The XRE family transcriptional regulator targeted here, a bacterial protein, poses a problem of mixed chemistry. Its binding site combines acidic and basic side chains, nonpolar helix surface and exposed loop backbone, and a binder must make up for the water it displaces from each polar group. All structures and binding changes below come from computation, and none has been observed experimentally.

Target sequence: MNMKVFFRNLIQRCTMTVNDAVAKRIAKLLAEKNMTQYRLEQLSGIQHGHMQWIMSGKSKTVTLSTVMMIAHGFGMTVLEFLNDDSFLYENLDVE

The starting binder is a 112-residue nanobody: EVQLVESGGGLVQAGGSLRLSCVASGITLSPSATAWYRQPPGNERDWVATIIRDVPLYADSVKGRFTVSRDNAKNTLYLQMNSLEPEDTATYYCWDKGRDIWGQGTLVTVSS

A model of the two together, with the target as the first chain:
């Protein structure tokens, strides 16, 4: 059996959007910091409707400025926020 | 035929529990995002919970009371709803991001 072809097919079936990776990272950080989405909205300055669009998965993409605002809301640099396996290129459908 | 079918809704007393199911046919539920929304009577559809791969995400209003899960072998999305309140009364819809399709909905009525 060709294990490389098998794993490649599994990876293609499991890709997620950039927004999904951001939403997952937010969910993990909210849990780690025992923090509500509402509190993040207040600290980041992101409007409730926009945050819901992100968290629900409705958006396919998210702007870098929005990611920077989210990271700021957590007291993090954008580099610290993006330091997560969800953002590895092989996990993402960037188109 | 490609479709999502919700079930498990009904009438329940406040403080009670229900489990909703969303069975997909003709498609495989997306690992990207699959979600529950709800539409209270006379209101717009509002986000409840999403699962992305194995990570659940919740609106603040349901966090701690609702649990979203997915069974890939059965191609089914679940929503376990505990500690139900009258404000949870709505038609609940399943949504799959991969195909951008919705189910027809299942009605949940929570009486006080």
């Amino acid at each position: 059996m060709n294990m490389k072809v098998f794993f490649r097919n599994l990876i293609q079936r499991c890709t997620m959007t950039v927004n999904d990776a951001v939403a997952k990272r937010i969910a993990k950080l909210l849990a780690e910091k025992n923090m509500t989405q509402y509190r993040l909205e207040q600290l980041s300055g992101i409007q409730h409707g926009h945050m819901q669009w992100i968290m629900s998965g409705k958006s396919k993409t998210v702007t870098l400025s929005t990611v920077m605002m989210i990271a700021h809301g957590f007291g993090m640099t954008v580099l610290e926020f993006l330091n997560d396996d969800s953002f590895l290129y092989e996990n993402l459908d960037v188109e | 035929e490609v479709q999502l079918v919700e079930s498990g809704g009904g009438l329940v007393q406040a403080g009670g529990s229900l489990r909703l199911s969303c069975v997909a046919s003709g498609i495989t539920l997306s690992p990207s995002a699959t979600a529950w929304y709800r539409q209270p009577p006379g209101n717009e559809r509002d986000w409840v919970a999403t699962i992305i791969r194995d990570v659940p995400l919740y609106a603040d209003s349901v966090k701690g009371r609702f649990t979203v899960s997915r069974d890939n072998a059965k191609n089914t999305l679940y929503l376990q709803m505990n500690s139900l309140e009258p404000e949870d009364t709505a038609t609940y819809y399943c949504w799959d991001k991969g195909r951008d399709i919705w189910g027809q909905g299942t009605l949940v009525t929570v009486s006080s």

Numbering runs sequentially along each chain rather than by an antibody scheme, and residues belong to the binder unless assigned to the target. The starting interface uses framework residues and all three variable loops, CDR1, CDR2 and CDR3. Each design is made from the running best and compared with it.

## Design 1: positions 31, 50, 52 and 56

The first design combines p.Pro31Asn in CDR1 with p.Thr50Lys, p.Ile52Thr and p.Pro56Leu in CDR2. Pro31 rests against target Arg13 and Cys14, and Thr50 hydrogen-bonds to the backbone of target Ser56. Ile52 meets target Met16, Asp20 and Lys24, while Pro56 grazes target Ala27.

Together, the substitutions are predicted to render the binder far less potent, and the starting design stays. No reliable complex emerges, though a long, charged lysine plausibly fits poorly where threonine sits against backbone.

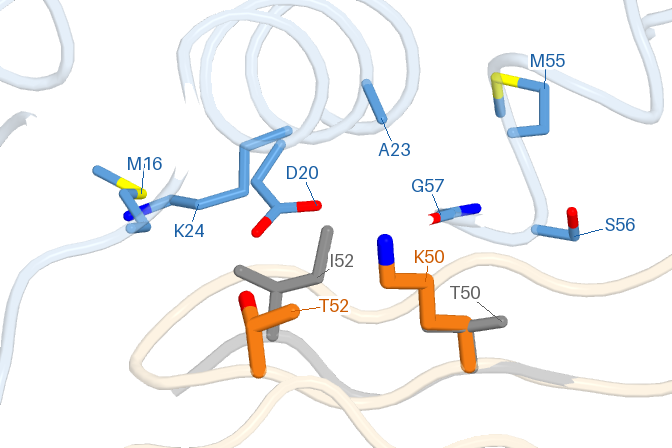
Substitutions p.Thr50Lys and p.Ile52Thr are overlaid on the earlier pose near target Asp20, Lys24 and Ser56, with old side chains gray, new ones orange and target residues blue. In every panel, a dashed line is a polar contact in that particular model; the text goes by what most predictions agree on, which may be fewer bonds.

## Design 2: positions 27 and 33

CDR1 receives p.Ile27Leu and p.Ala33Thr. Ile27 has no lasting contact, and Ala33 only brushes target Asp20 and Gly57.

For predicted binding, the pair is beneficial, and this becomes the running best. Thr33 hydrogen-bonds to target Asp20, while Leu27 remains uninvolved. The likely gain is a hydroxyl that can donate to the carboxylate, as alanine cannot, although neither substitution is tested alone.

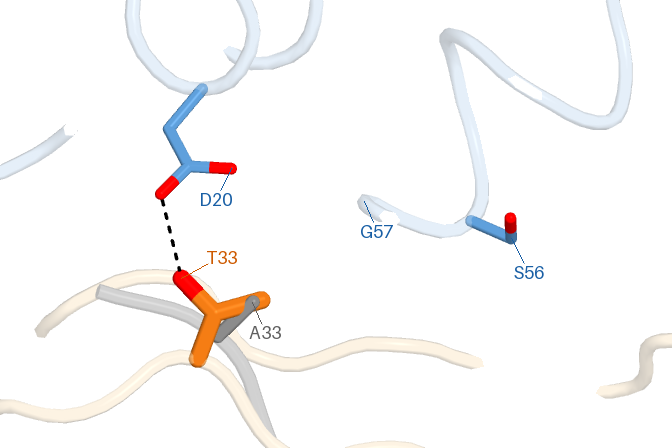
Substitution p.Ala33Thr is shown with target Asp20, Ser56 and Gly57.

## Design 3: positions 31 and 98

Here p.Pro31Arg replaces a proline now lightly touching target Arg13 and Cys14, and p.Gly98Asp alters a CDR3 residue without a steady partner.

Upon these substitutions, the modelled complex forms about as readily, so neither is kept. Arg31 lies against target Arg13, Arg53 settles against target Cys14, and Asp98 stays free. Repulsion between Arg31 and the target's arginine may offset the added packing.

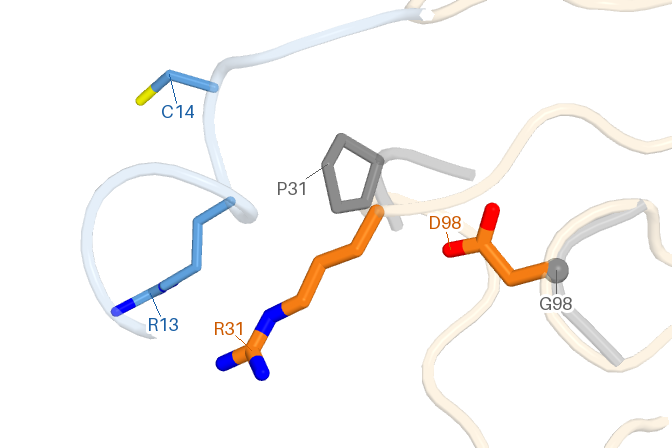
Substitutions p.Pro31Arg and p.Gly98Asp appear with target Arg13 and Cys14.

## Design 4: positions 52, 57, 97 and 100

This design makes p.Ile52Leu and p.Leu57Lys in CDR2, and p.Lys97Gln and p.Asp100Ser in CDR3. Ile52 touches target Asp20, Leu57 covers target Ala23, Ala27 and Met55, and Asp100 skims target Lys58. Lys97 forms a salt bridge with target Asp20 and hydrogen-bonds to target Thr17 and the backbone of target Gly57 and Ser59.

The set is expected to leave the binder far less potent and is discarded. Its placement is uncertain, but neutral glutamine cannot keep the salt bridge, and Lys57 would bring charge to a nonpolar patch.

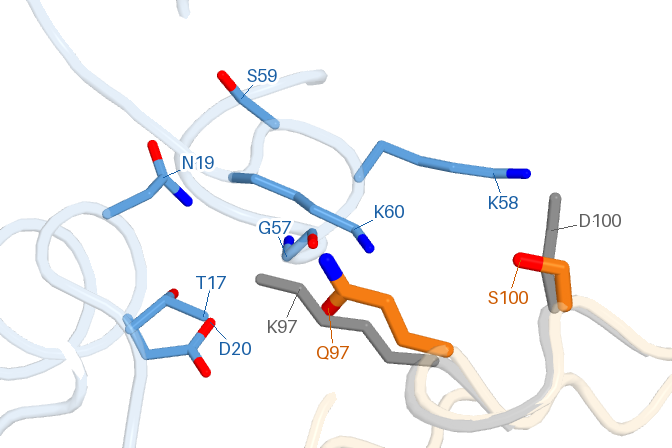
Substitutions p.Lys97Gln and p.Asp100Ser are overlaid on the earlier pose near target Thr17, Asp20 and Lys58.

## Design 5: positions 28 and 53

Next come p.Thr28Ile, at a CDR1 position with no steady contact, and p.Arg53Asp in CDR2, where arginine hydrogen-bonds to the backbone of target Cys14.

The computed effect on binding is favorable, and both enter the running best. Asp53 forms a salt bridge with target Lys24, while Ile28 finds no partner. Reversing the charge beside that lysine is the likelier explanation, since it turns possible repulsion into attraction.

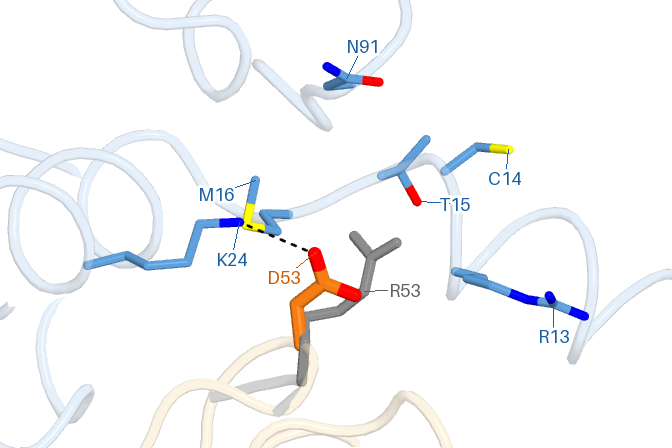
Substitution p.Arg53Asp is shown with target Cys14, Met16 and Lys24.

## Design 6: positions 28 and 33

The reversion p.Ile28Thr, still away from the interface, accompanies p.Thr33Ser, at the residue hydrogen-bonded to target Asp20.

With both, the complex is predicted to form less readily, and the running best stands. Ser33 only grazes target Asp20 and Gly57. Ser32 gains packing with target Met16, but framework Asp60 loses its packing with target Gln37. Serine retains a hydroxyl, so threonine's methyl group may help aim the bond.

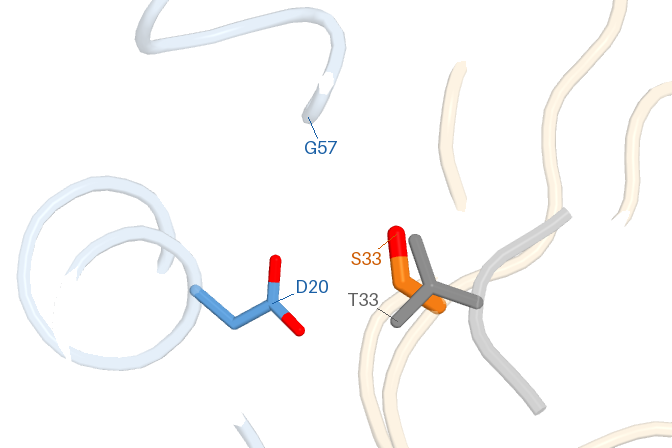
Substitution p.Thr33Ser appears beside target Asp20 and Gly57.

## Design 7: positions 31 and 95

This design pairs p.Pro31Phe with p.Trp95Arg. Pro31 now contacts target Gln12 and Arg13, and Trp95 in CDR3 lies over target Gly57 and Lys58.

The pair is predicted to make the binder much less potent and is dropped. The binder shifts: Phe31 and Ile28 meet target Gln12, but Arg95 holds nothing steadily. Thr33 loses target Asp20, and framework Tyr37 loses target Ser56 and Lys58. Trading a broad ring for a positive charge beside a target lysine probably unsettles this region.

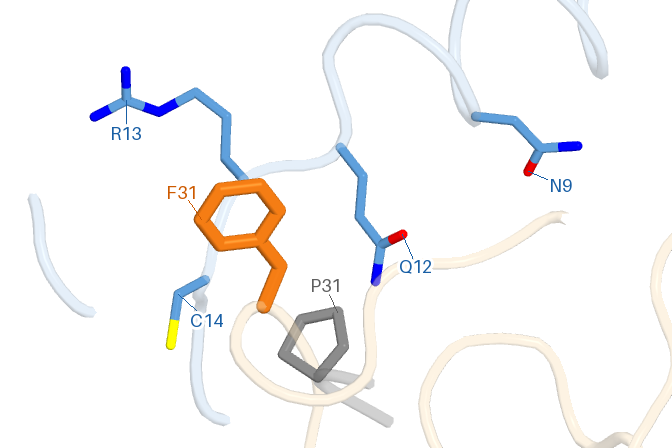
Substitution p.Pro31Phe is shown with target Gln12, Arg13 and Cys14.

## Design 8: positions 59 and 97

Here p.Ala59His changes a CDR2 residue lacking steady contacts, and p.Lys97Thr replaces the lysine linking target Thr17, Asp20, Gly57 and Ser59.

For modelled binding, the combination is very harmful and is not kept. No dependable pose results. Threonine is probably too short to reach the lysine's partners and lacks its charge, though His59 may share the blame.

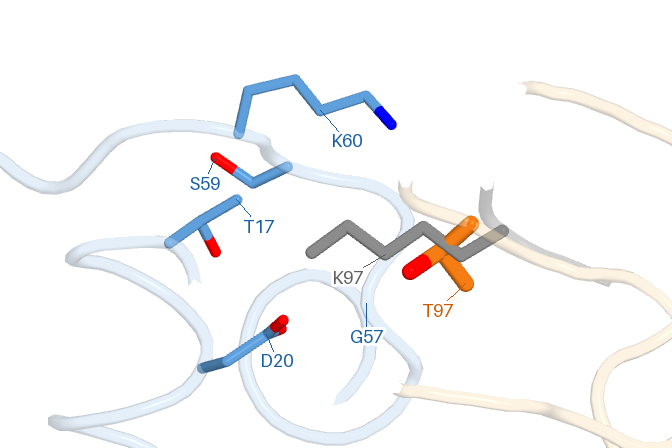
Substitution p.Lys97Thr appears with target Thr17, Asp20, Gly57 and Ser59.

## Design 9: positions 33 and 57

Substitution p.Thr33Lys removes the hydroxyl bonded to target Asp20, while p.Leu57Val shortens the side chain covering target Ala23, Ala27 and Met55.

Upon these changes, the computed complex forms far less readily, and both are set aside. Lys33 makes a salt bridge with target Asp20, and Val57 keeps target Ala27 and Met55. However, Thr50 loses packing with target Ser56, as does Trp95 with target Gly57, and Lys97 loses its bond to target Ser59. A second lysine may crowd this network, costing more than its salt bridge returns.

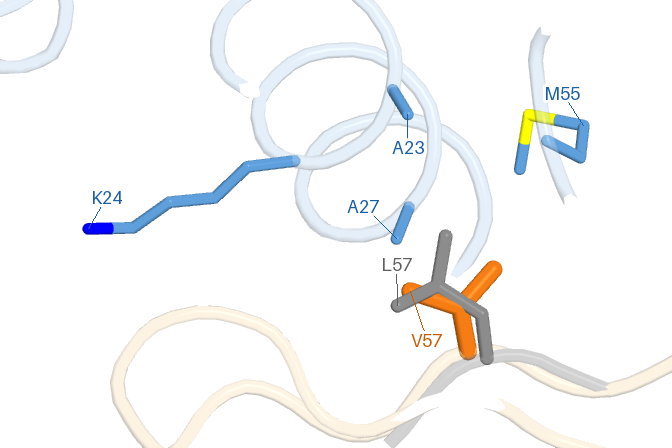
Substitution p.Leu57Val is shown with target Ala23, Ala27 and Met55.

## Design 10: positions 52 and 59

CDR2 takes p.Ile52Gln and p.Ala59Phe. Ile52 leans on target Asp20, whereas Ala59 has no regular partner.

These substitutions are expected to render the binder far less potent, leaving the running best unchanged. The binder cannot be placed reliably. A polar amide may suit position 52 poorly, or phenylalanine may be too bulky at 59.

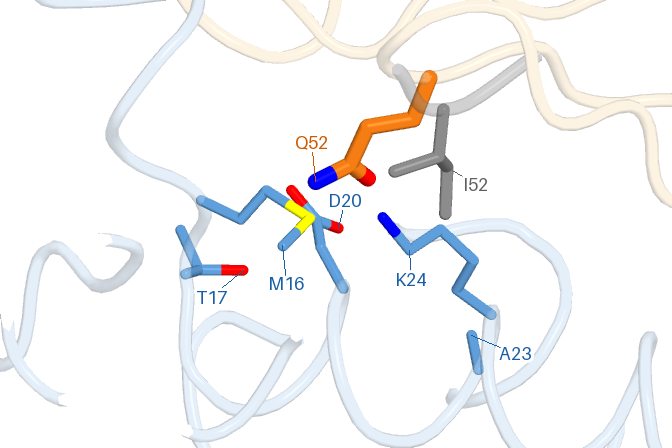
Substitution p.Ile52Gln is overlaid on the earlier pose near target Met16, Asp20 and Ala23.

## Design 11: positions 30 and 33

In CDR1, p.Ser30Asn alters an unengaged residue, and p.Thr33Tyr replaces the hydrogen-bond donor to target Asp20.

The pair is strongly detrimental to predicted binding and is discarded. Asn30 brushes target Cys14. Tyr33 presses against target Asp20 and bonds to the backbone of target Met55, Ser56 and Gly57. Meanwhile Thr50 loses its hold on target Ser56, and Tyr37 switches to that residue's backbone. The large ring seems to win its contacts at its neighbors' expense.

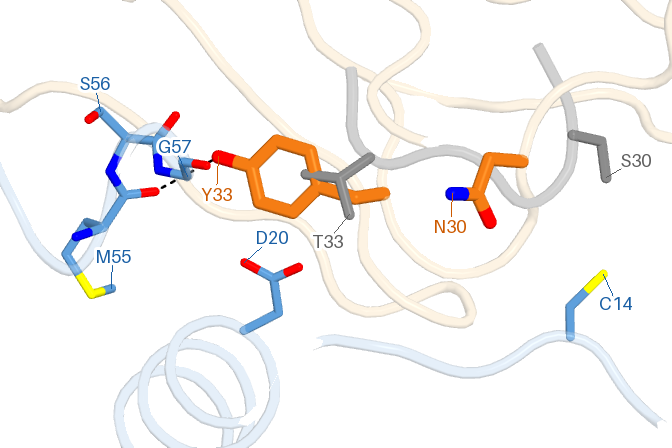
Substitutions p.Thr33Tyr and p.Ser30Asn appear with target Cys14, Asp20 and Ser56.

## Design 12: positions 30 and 100

Substitutions p.Ser30Gly in CDR1 and p.Asp100Thr in CDR3 affect residues that currently make no persistent contact.

Afterward, the complex is predicted to form about as readily, and the running best is retained. Neither new residue engages the target, which suggests some tolerance at these peripheral positions.

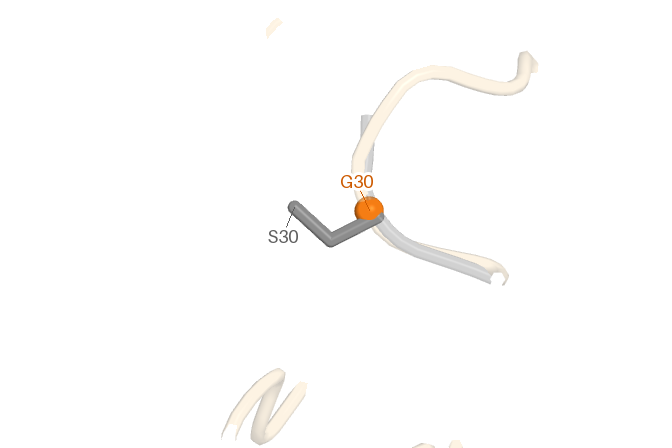
Substitution p.Ser30Gly is shown with no target residue near enough to draw.

## Design 13: positions 31 and 33

This design joins p.Pro31Ala, at the contact with target Gln12 and Arg13, to p.Thr33Lys, at the bond to target Asp20.

The modelled binder becomes far less potent, and neither substitution is carried forward. There is no trustworthy pose to inspect, but the lysine shared with Design 9 again suggests limited room at position 33.

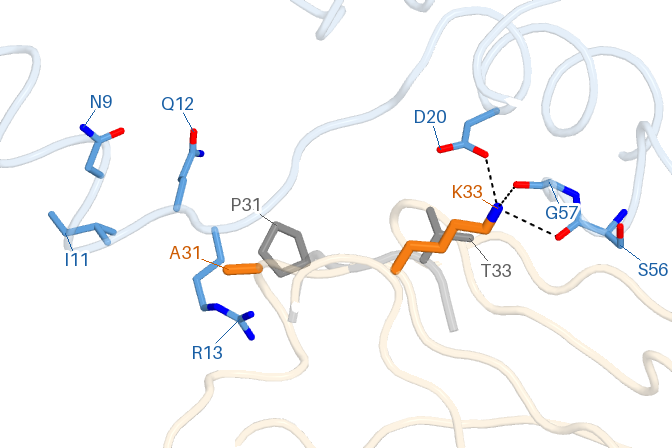
Substitutions p.Pro31Ala and p.Thr33Lys appear with target Gln12, Arg13 and Asp20.

## Design 14: positions 33 and 52

Substitutions p.Thr33Leu and p.Ile52Tyr both involve target Asp20, which accepts a hydrogen bond from Thr33 and supports Ile52.

For computed binding, they are very damaging and are dropped. The new contacts are unresolved. Leucine cannot supply the hydrogen bond, and tyrosine may overfill the space against the helix.

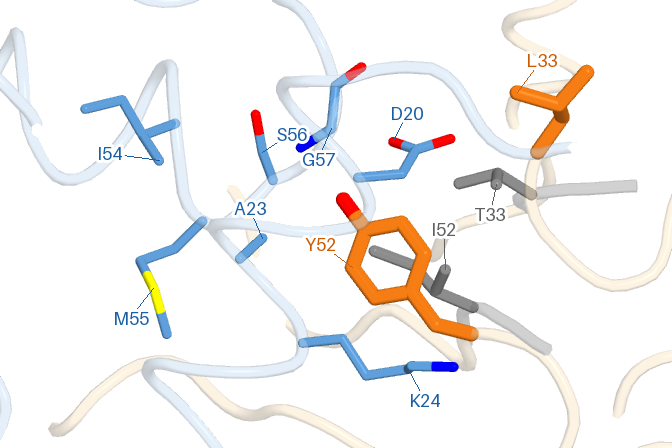
Substitutions p.Ile52Tyr and p.Thr33Leu are overlaid on the earlier pose near target Asp20, Ala23 and Met55.

## Design 15: positions 28, 33, 57 and 100

The substitutions are p.Ile28Leu, p.Thr33Ile, p.Leu57Tyr and p.Asp100Lys. Thr33 bonds to target Asp20, Leu57 rests on target Ala23, Ala27 and Met55, and the others lack steady partners.

With this set, the complex is expected to form far less readily, so the running best holds. No convincing arrangement is found. Isoleucine keeps threonine's branching without its hydroxyl, which may matter, as may the bulk of Tyr57.

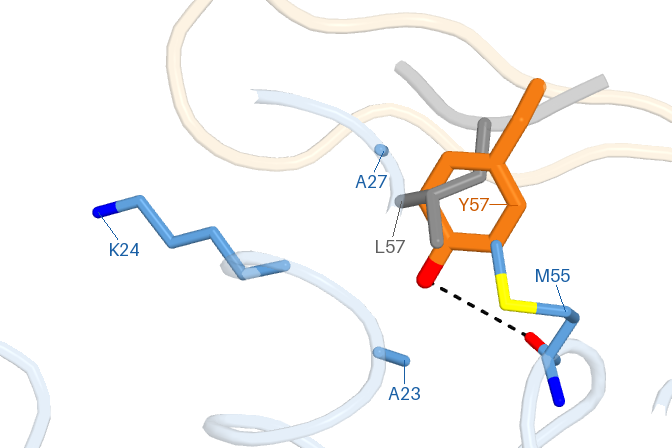
Substitution p.Leu57Tyr is shown with target Ala23, Ala27 and Met55.

## Design 16: positions 55 and 56

Adjacent CDR2 residues change through p.Val55Leu and p.Pro56Phe. Val55 lies along target Lys24, and Pro56 just reaches target Ala27.

The pair is predicted to render the binder far less potent and is not adopted. Leu55 still meets target Lys24, which gains a salt bridge from Asp54. Phe56 has no stable contact, and framework Trp102 loses target Lys58. These contacts hardly explain so large a loss, though removing proline may loosen the loop.

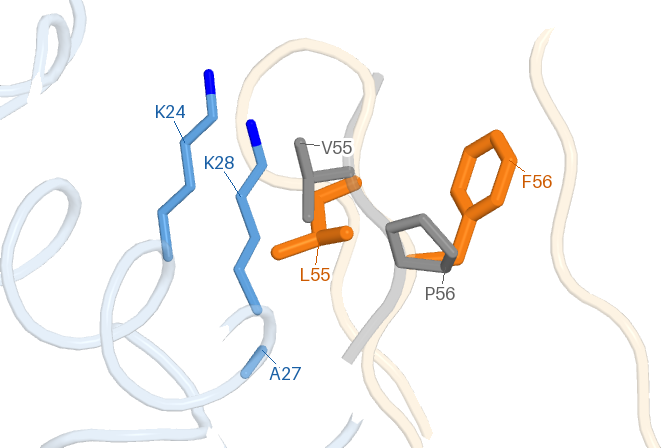
Substitutions p.Val55Leu and p.Pro56Phe appear with target Lys24, Ala27 and Lys28.

## Design 17: positions 27, 31, 57 and 98

This design combines p.Leu27Ile, p.Pro31Arg, p.Leu57Ala and p.Gly98Asp. Pro31 touches target Gln12 and Arg13, Leu57 covers target Ala23, Ala27 and Met55, and Leu27 and Gly98 are unengaged.

For predicted binding, the combination is beneficial and becomes the running best. Arg31 makes a backbone hydrogen bond with target Thr15, Ala57 only skims target Ala27 and Met55, and positions 27 and 98 remain free. New packing joins Ile52 to target Ala23, Asp53 to target Lys24, and Asp60 to target Thr36. Since Arg31 and Asp98 make little difference in Design 3, the smaller Ala57 may let its neighbors settle closer, but its contribution is not isolated.

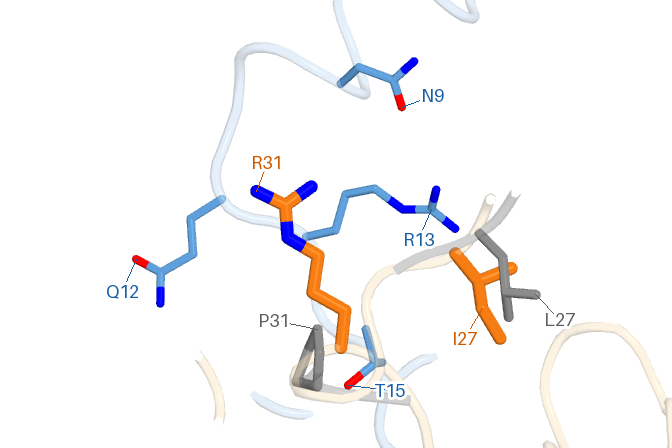
Substitutions p.Pro31Arg and p.Leu27Ile are shown with target Gln12, Arg13 and Thr15.

## Design 18: positions 31, 34, 53 and 57

Here the substitutions are p.Arg31Pro, p.Thr34Asn, p.Asp53Arg and p.Ala57Val. Arg31 bonds to target Thr15, Thr34 in CDR1 has no steady partner, Asp53 pairs with target Lys24, and Ala57 grazes target Ala27 and Met55.

Upon these changes, the modelled complex forms less readily, and none is kept. Pro31 meets target Gln12, Val57 contacts target Ala27 and Met55 more fully, and Asn34 stays free. Arg53 only brushes target Met16 and Asn91. The lost salt bridge is a plausible cause, consistent with Design 5.

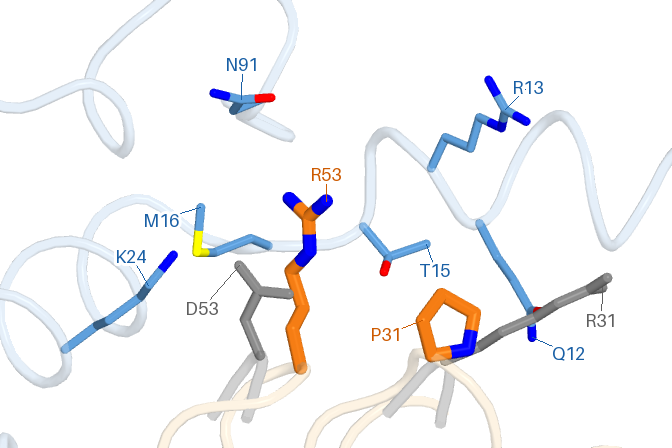
Substitutions p.Asp53Arg and p.Arg31Pro appear with target Gln12, Thr15 and Lys24.

## Design 19: positions 32, 52, 53 and 97

This design makes p.Ser32Ile, p.Ile52Leu, p.Asp53Glu and p.Lys97Tyr. Ser32 in CDR1 lightly touches target Thr15, and Ile52 sits against target Met16, Asp20 and Ala23. Asp53 pairs with target Lys24, while Lys97 links target Thr17, Asp20, Gly57 and Ser59.

The set is predicted to leave the binder far less potent and is discarded. As with every design replacing Lys97, no reliable pose emerges, which points to that lysine's network without excluding the other substitutions.

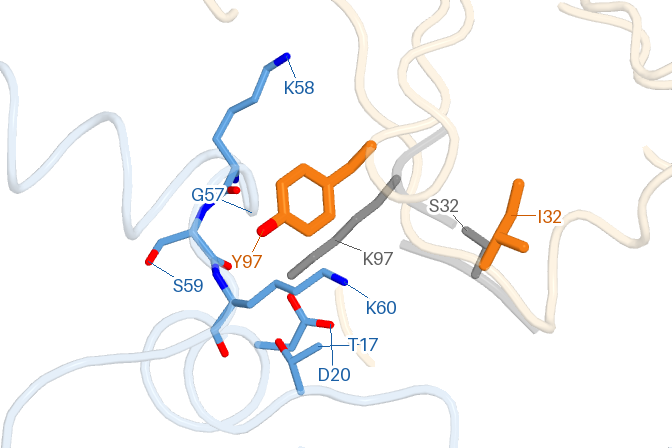
Substitutions p.Lys97Tyr and p.Ser32Ile are overlaid on the earlier pose near target Thr17, Asp20 and Gly57.

## What this target wants

The overall best is Design 17, predicted to bind far better than the start. It carries p.Thr28Ile, p.Pro31Arg, p.Ala33Thr, p.Arg53Asp, p.Leu57Ala and p.Gly98Asp.

Final sequence: EVQLVESGGGLVQAGGSLRLSCVASGIILSRSTTAWYRQPPGNERDWVATIIDDVPAYADSVKGRFTVSRDNAKNTLYLQMNSLEPEDTATYYCWDKDRDIWGQGTLVTVSS

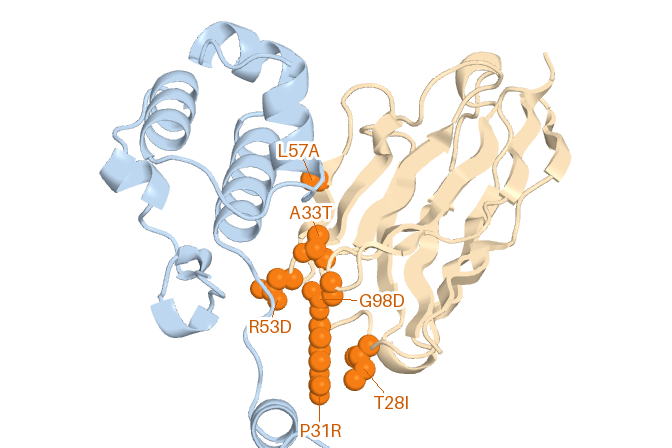
The whole final complex shows the target in pale blue and the binder in pale orange, with side chains that differ from the start as orange spheres.

The predictions favor a close polar fit around target Asp20, with lysine at 97 supplying charge and reach, and threonine at 33 a compact hydrogen-bond donor. Along the same target helix, they favor isoleucine at 52, aspartate at 53 opposite target Lys24, and the retained Val55 and Pro56. Position 57 can be as small as alanine, and arginine is accommodated at 31.

The favored interface also keeps its aromatic surface: Tyr37, Trp47, Trp95 and Trp102 cover the target's stretch from Gln52 to Lys58. Thr50 and Asp60 add hydrogen bonds to target backbone.

Because substitutions always come in groups, these preferences are inferences. The predictions disfavor designs that replace Lys97, Trp95 or Ile52, put a long or bulky residue at 33, or return a positive charge to 53. Above all, they favor new contacts that leave the existing network intact.